Scientist: Our target is an Abi family protein from Mycobacteriales, possibly just one domain. What is the site like?

Colleague: Mostly helical, with hydrophobic patches among charged side chains. All structures and outcomes here are model predictions, not measurements.

Scientist: The target reads: MTRPLKSWLSIEDQIQQLADRGMQIPDHAQAEHALATIGYYRLSGYWYPYREPDPSDPYRRLDTFLPGTDFSEVIDLYDFDRALKTQVLHGIERVEVAFRSRIGYLIGKHGALAHTDPTRFRSTFDHAKWWGTAQRRINRARGRDETVDHHDKYYGGDIPIWVLTDLACPR

The starting minibinder reads: DEIAKVQRKLRKYAKRFGDPDAVREFAEFLQELFRELAERIDDEDDIDELIEAMKAAKAIYKLVEEFFRRRRR

Modelled complex:
């Protein structure tokens, strides 16, 4: 079954519709800006939890909002959701930097080519797969990555582990 | 383990979805968790443990990213 097409509403009509459904909107300019820049559909994903539960169907919500629902709370949730995603990205980047630095240091301390020696890894780690993936990435990067090309030229084609860890953990 | 901690925190956050305090608490938990993982990596001498810590960090990232993706739909 096809759903009816949504009728077009001006931003002012969208605000009136939300207000008619019980959304408190004390700051009209905030609502206009958010609807214009973020969009009704995207914002609807953030106000959906504030819609009253349908007592006859646990999988549905009514069009009306729970008492006390405020548009600024919806915007705060949207803003925080985006900030949280940014913080998660920064967190994983910090761990990746620490990983690259530490593993490169430890392997480099025992020799520039120690990463080719499978006895430095536990038997449950698939060294051959990891090394094969790393070698394919090194071969792809040759000629396009100044770091790889510099080390390739300087070290006669053997790439030190600290350069390799930068290629093997791209995120 | 750390993945189980994140799953428990995600379930708690999901129950309080839309509560600004719950959202802030979860963000602070993740920031501290990633900071602690980075510090463990800085002190670790066992390469296998370093790889496992990095795998755990990536699994946590994917778990949280999937949570965000589901909510946007």
């Amino acid at each position: 079954m096809t759903r009816p097409l949504k009728s077009w509403l001006s931003i002012e009509d969208q605000i009136q519709q939300l207000a008619d459904r019980g959304m408190q909107i004390p700051d009209h300019a905030q609502a206009e800006h958010a609807l214009a820049t973020i969009g009704y559909y995207r914002l609807s994903g953030y106000w959906y939890p504030y819609r009253e539960p349908d007592p006859s169907d646990p999988y549905r919500r009514l069009d009306t909002f729970l008492p006390g629902t405020d548009f600024s709370e919806v915007i705060d949730l949207y803003d925080f959701d985006r900030a949280l995603k940014t913080q998660v990205l920064h967190g994983i980047e910090r761990v990746e930097v620490a990983f690259r630095s530490r593993i490169g240091y430890l392997i480099g301390k025992h020799g520039a080519l120690a990463h080719t020696d499978p006895t430095r890894f536990r038997s449950t780690f698939d060294h051959a797969k990891w090394w094969g993936t790393a070698q394919r990435r090194i071969n792809r990067a040759r000629g396009r990555d100044e770091t790889v090309d510099h080390h390739d030229k300087y070290y006669g084609g053997d790439i030190p582990i600290w350069v390799l860890t930068d290629l093997a953990c791209p995120r | 383990d750390e993945i189980a901690k994140v799953q428990r925190k995600l379930r708690k956050y999901a129950k309080r979805f839309g509560d600004p305090d719950a959202v802030r608490e979860f963000a602070e938990f993740l920031q501290e968790l990633f900071r602690e993982l980075a510090e463990r990596i800085d002190d670790e001498d066992d390469i296998d443990e370093l790889i496992e810590a990095m795998k755990a960090a990536k699994a946590i990232y994917k778990l949280v990213e999937e949570f965000f993706r589901r909510r946007r739909r």

What does A27K+R71H+R72K do? Binder Ala27 rests on target Phe80, Arg71 pairs with target Asp81, and Arg72 sits near the target's like-charged Lys85.

Colleague: It ties with the start in silico and is set aside. Binder Lys72 takes over the Asp81 salt bridge, perhaps offsetting the loss of Arg71.

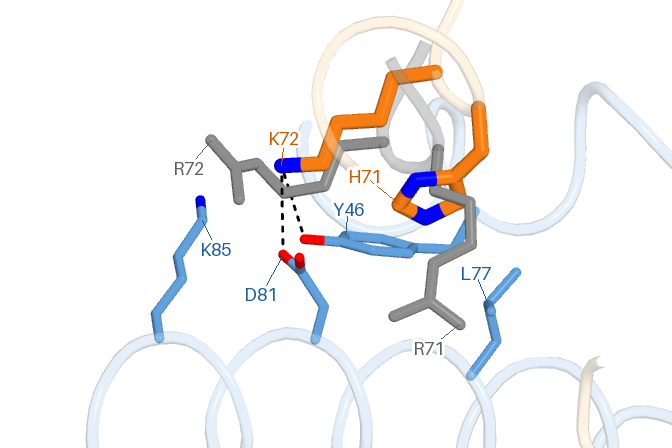
R72K and R71H near target Tyr46, Asp81 and Lys85, with old side chains gray, new ones orange and target residues blue. Throughout, dashed lines are the polar contacts of just the one model drawn; only those that persist from model to model count as bonds in the text.

Scientist: And F34V+R71Q? Besides that bridge, it alters binder Phe34, which covers target Val88, Gly91, Ile92 and Val95.

Colleague: This mutant badly underperforms in silico, with no reliable placement. Shrinking the ring and losing the charge could both hurt.

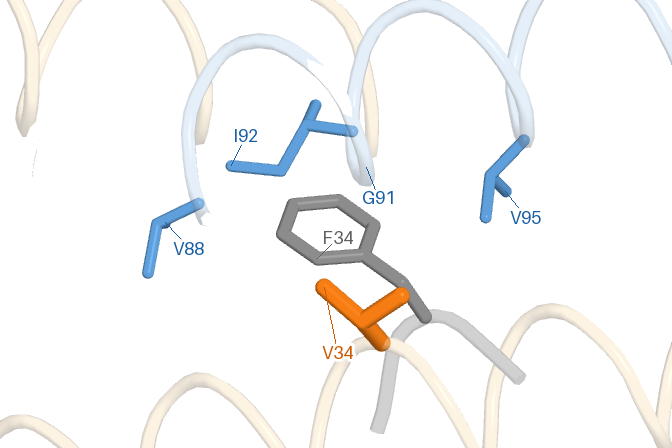
F34V beside target Val88, Gly91, Ile92 and Val95.

Scientist: What about F34A+L50D? Binder Leu50 nestles against target Phe99, Arg102 and Ile103.

Colleague: It also underperforms heavily in silico, and its position is uncertain. Alanine probably leaves a hollow, while aspartate brings charge to a largely hydrophobic patch.

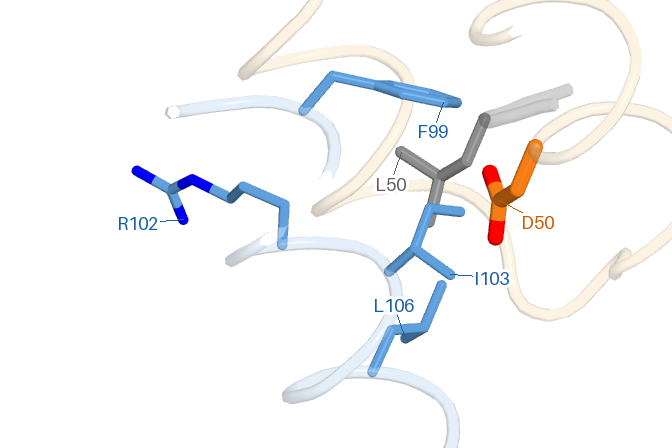
L50D beside target Phe99, Arg102 and Ile103.

Scientist: In Q31T+D42Y, binder Gln31 hydrogen-bonds to target Gln87, while Asp42 grazes target Ala98 and Arg102.

Colleague: The result is level in silico, so the start stays. Threonine keeps the hydrogen bond, and tyrosine engages Ala98 and Arg102 without evident benefit.

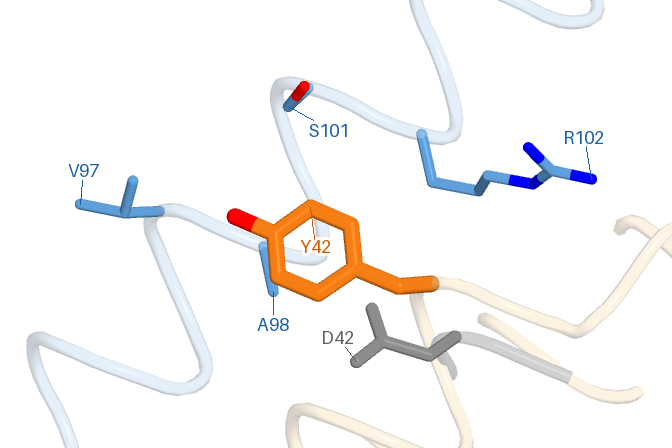
D42Y near target Ala98 and Arg102.

Scientist: And E44D+A57N? Binder Glu44's backbone bonds to target Arg102, and Ala57 meets target Val95.

Colleague: That underperforms in silico, without a trustworthy pose. Asparagine may be too large and polar for the spot against Val95, though either swap could be responsible.

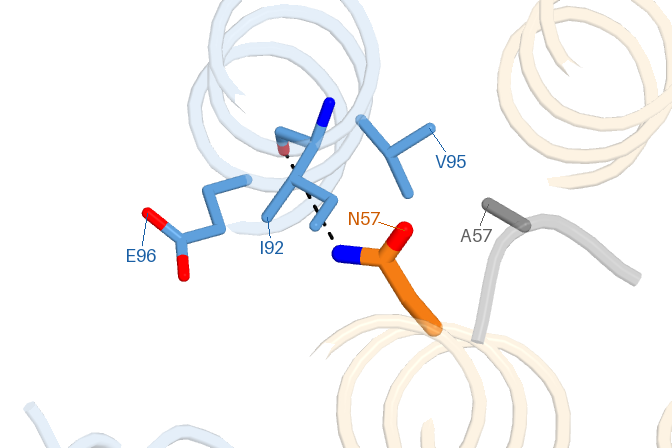
A57N near target Ile92, Val95 and Glu96.

Scientist: Take V23R+K58R. Binder Val23 contacts target Phe80, and Lys58 skims target Ile92.

Colleague: It outperforms the start in silico and becomes the current lead. Arg23 keeps the Phe80 contact, while Arg58 forms a salt bridge with target Glu96, a plausible source of the gain.

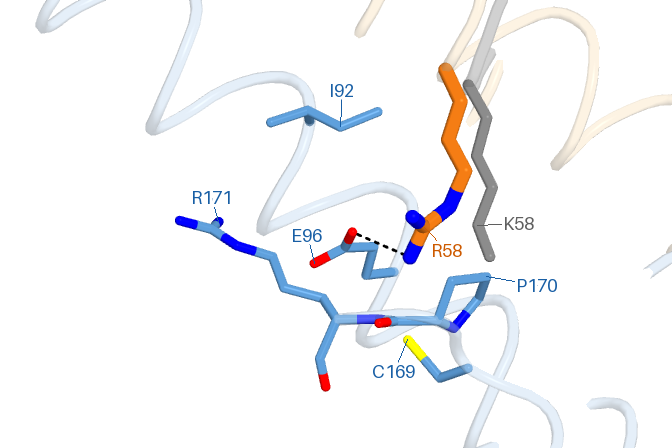
K58R near target Ile92 and Glu96.

Scientist: How about M54Y+K55R+R72G? Binder Met54 lies across target Val95, Glu96 and Phe99, Lys55 has no lasting partner, and Arg72 neighbors target Lys85.

Colleague: In silico it outperforms the current lead, and all three swaps carry forward. Tyrosine covers the same patch, while Arg55 remains unengaged. The broader ring may fit better, and glycine may relieve repulsion from Lys85.

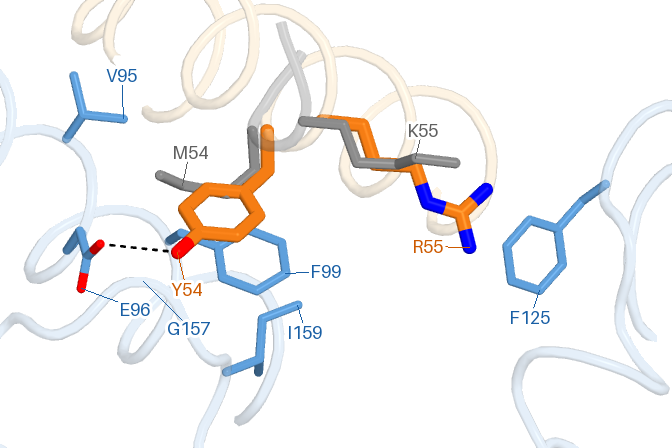
M54Y and K55R with target Val95, Glu96 and Phe99.

Scientist: I47Q+Y54H replaces that tyrosine and binder Ile47, which touches target Ile103, Leu106 and Ile107.

Colleague: Little changes in silico, so the current lead stands. Glutamine hydrogen-bonds to target Arg120's backbone and histidine to target Glu96, perhaps compensating for lost hydrophobic contact.

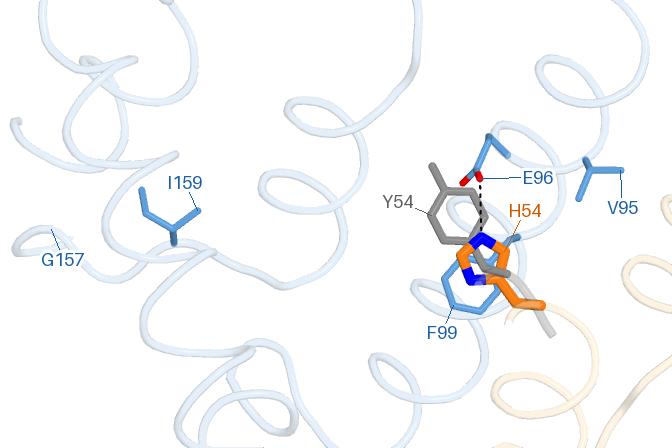
Y54H beside target Val95, Glu96 and Phe99.

Scientist: And Q31R+F34V+I41F? Binder Gln31 now only brushes target Gln87, Phe34 covers target Val88, Gly91 and Ile92, and Ile41 meets target Ala98 and Phe99.

Colleague: The mutant underperforms in silico. Arg31 stays marginal and Phe41 adds target Val95, but Val34 retains only Gly91. I suspect that lost coverage.

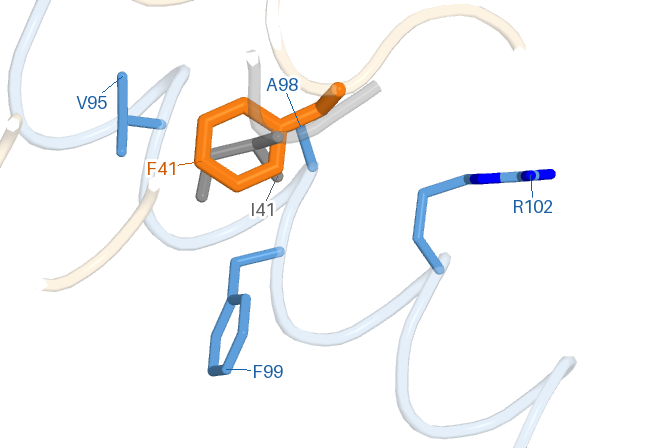
I41F near target Val95, Ala98 and Phe99.

Scientist: What of L30T+E52T? Binder Leu30 leans on target Leu84, while Glu52 has no regular partner.

Colleague: Against the current lead, it underperforms in silico. Thr30 hydrogen-bonds to target Gln87 but leaves Leu84, probably a poor trade. Thr52 finds no partner.

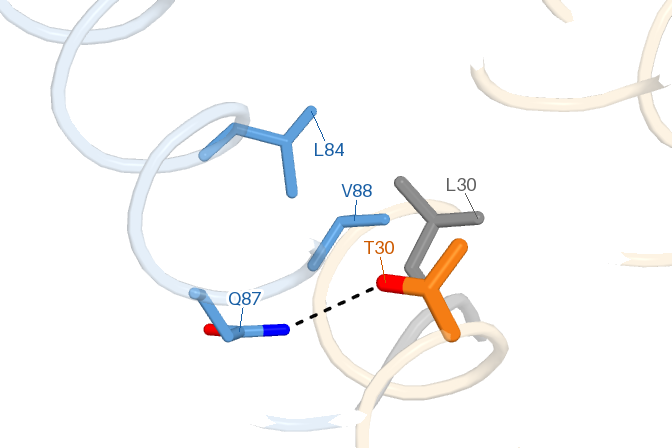
L30T near target Leu84, Gln87 and Val88.

Scientist: Consider A27V+E49K+F68Y. Binder Ala27 touches target Phe80, Glu49 is now unengaged, and Phe68 spans target Asp81, Leu84 and Lys85.

Colleague: This one underperforms in silico. Val27 adds target Gln87, Lys49 stays free, and Tyr68 trades Lys85 for Phe80. These contacts don't explain the decline.

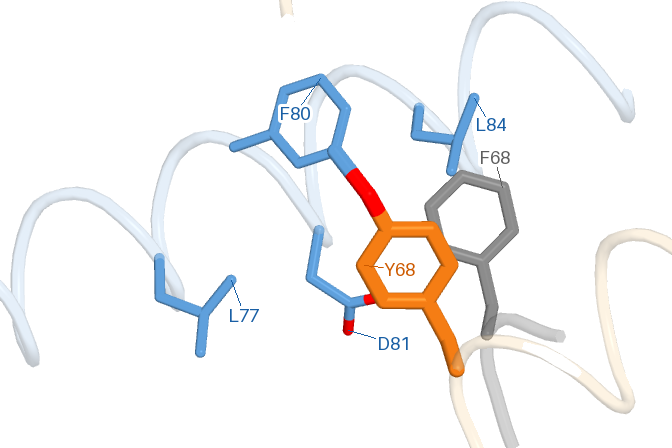
F68Y beside target Phe80, Asp81 and Leu84.

Scientist: And F34L+A38Y+D48E? Binder Phe34 holds its usual patch, Ala38 meets target Val95, and Asp48 lacks a stable contact.

Colleague: In silico, the combination underperforms. Leu34 keeps the patch, Tyr38 adds target Arg94 and Ala98, and Glu48 reaches target Arg122 and Phe125. However, binder Tyr54 loses Val95, possibly through crowding.

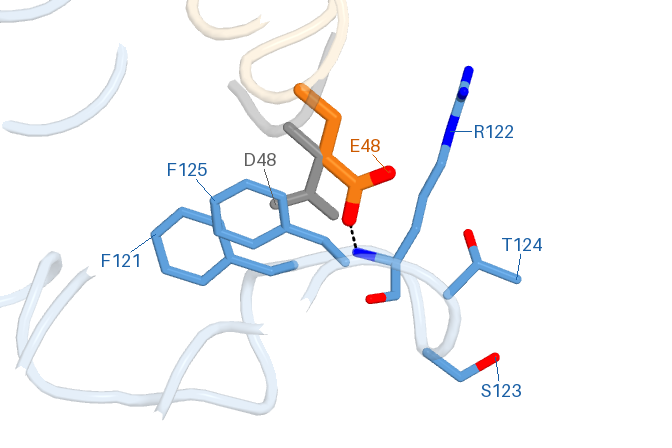
D48E near target Arg122 and Phe125.

Scientist: What about R23A+I47L+F68M? Binder Arg23 lies along target Leu77 and Phe80, Ile47 on target Ile103, Leu106 and Ile107, and Phe68 on target Asp81, Leu84 and Lys85.

Colleague: It underperforms the current lead in silico. Ala23 loses Leu77, Leu47 loses Ile107, and Met68 loses Asp81. Those small losses may add up.

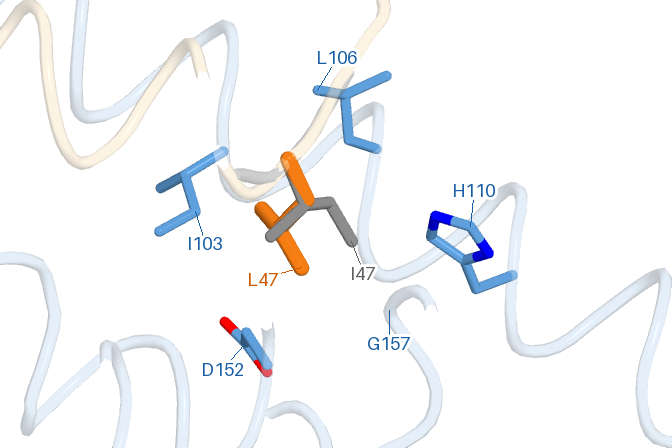
I47L near target Ile103 and Leu106.

Scientist: And G18P+L50V+F68L? Binder Gly18 grazes target Tyr50 and Leu77, Leu50 contacts target Phe99, Arg102 and Ile103, and Phe68 sits as before.

Colleague: This mutant outperforms in silico, becoming the current lead. Pro18 settles against Tyr50 and may stiffen the loop. Val50 keeps Phe99 and Ile103, and Leu68 keeps its predecessor's partners. Binder Glu39 also gains a salt bridge with target Arg94, so the credit is uncertain.

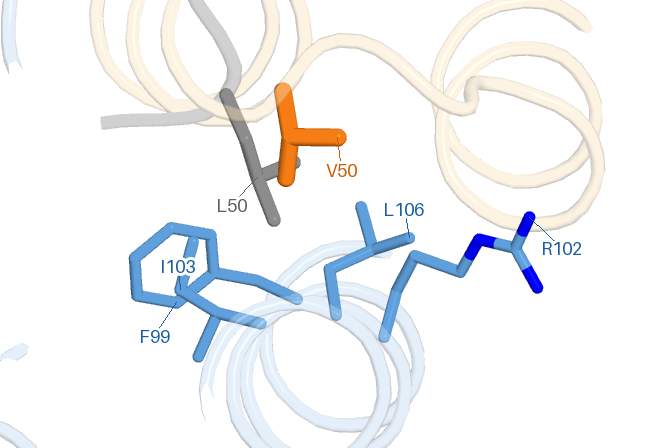
L50V beside target Phe99, Arg102 and Ile103.

Scientist: How does F17S+Q31K fare? Binder Phe17 touches target Pro49, Tyr50 and Leu77, while Gln31 skims target Gln87.

Colleague: It outperforms the current lead in silico, and both swaps stay. Lys31 remains marginal, and Ser17 keeps Pro49 and Leu77. Binder Pro18 now reaches Pro49, while binder Tyr13 meets target Phe80 and hydrogen-bonds to target Asp81. Removing the ring may let this region settle closer.

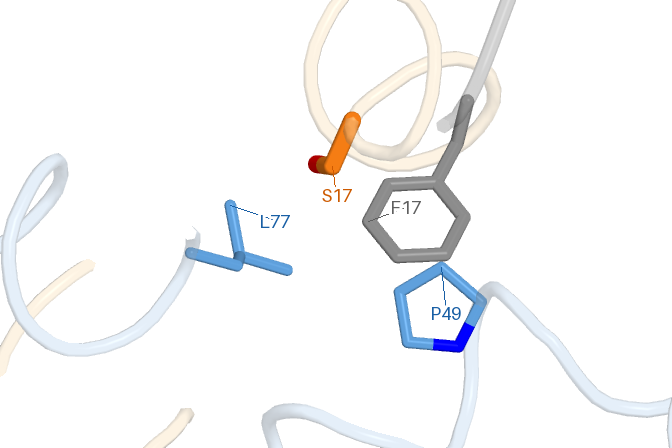
F17S beside target Pro49 and Leu77.

Scientist: Which design is best overall?

Colleague: That last mutant, which far outperforms the start in silico and has a confidently predicted interface. It carries F17S+G18P+V23R+Q31K+L50V+M54Y+K55R+K58R+F68L+R72G.

Its sequence is: DEIAKVQRKLRKYAKRSPDPDARREFAEFLKELFRELAERIDDEDDIDEVIEAYRAARAIYKLVEEFLRRRGR

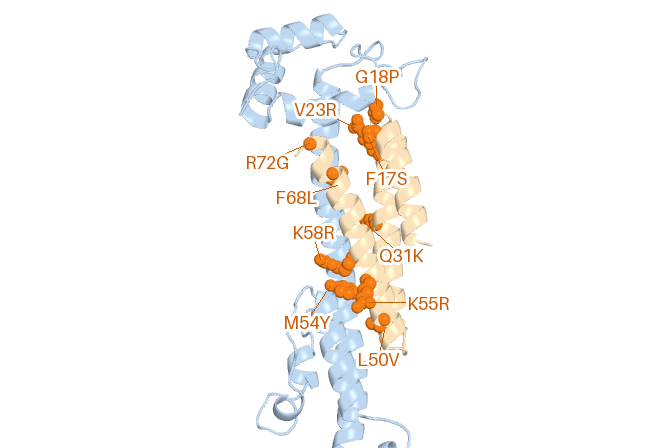
The final complex, with the target pale blue, the binder pale orange and side chains that differ from the start as orange spheres.

Scientist: So what does this target want?

Colleague: The predictions favor hydrophobic coverage from target Phe80 through Ile103, though combined swaps leave individual contributions uncertain. In the binder, that means aromatic Phe34 and Tyr61 over target Val88 and Ile92, and a ring at 54 with small Ala57 near target Val95. Aliphatic residues at 41, 50 and 51 suit target Phe99, as leucines at 30 and 68 suit target Leu84. Compact Ser17 and Pro18 fit beside target Pro49, with long Arg23 along target Leu77 and Phe80.

Around that core, the model favors complementary charges: binder Glu39, Asp45 and Arg71 opposite target Arg94, Arg102 and Asp81, respectively. It appears to disfavor shrinking binder Phe34, putting polar groups at binder positions 30, 50 or 57, and adding bulk at 38.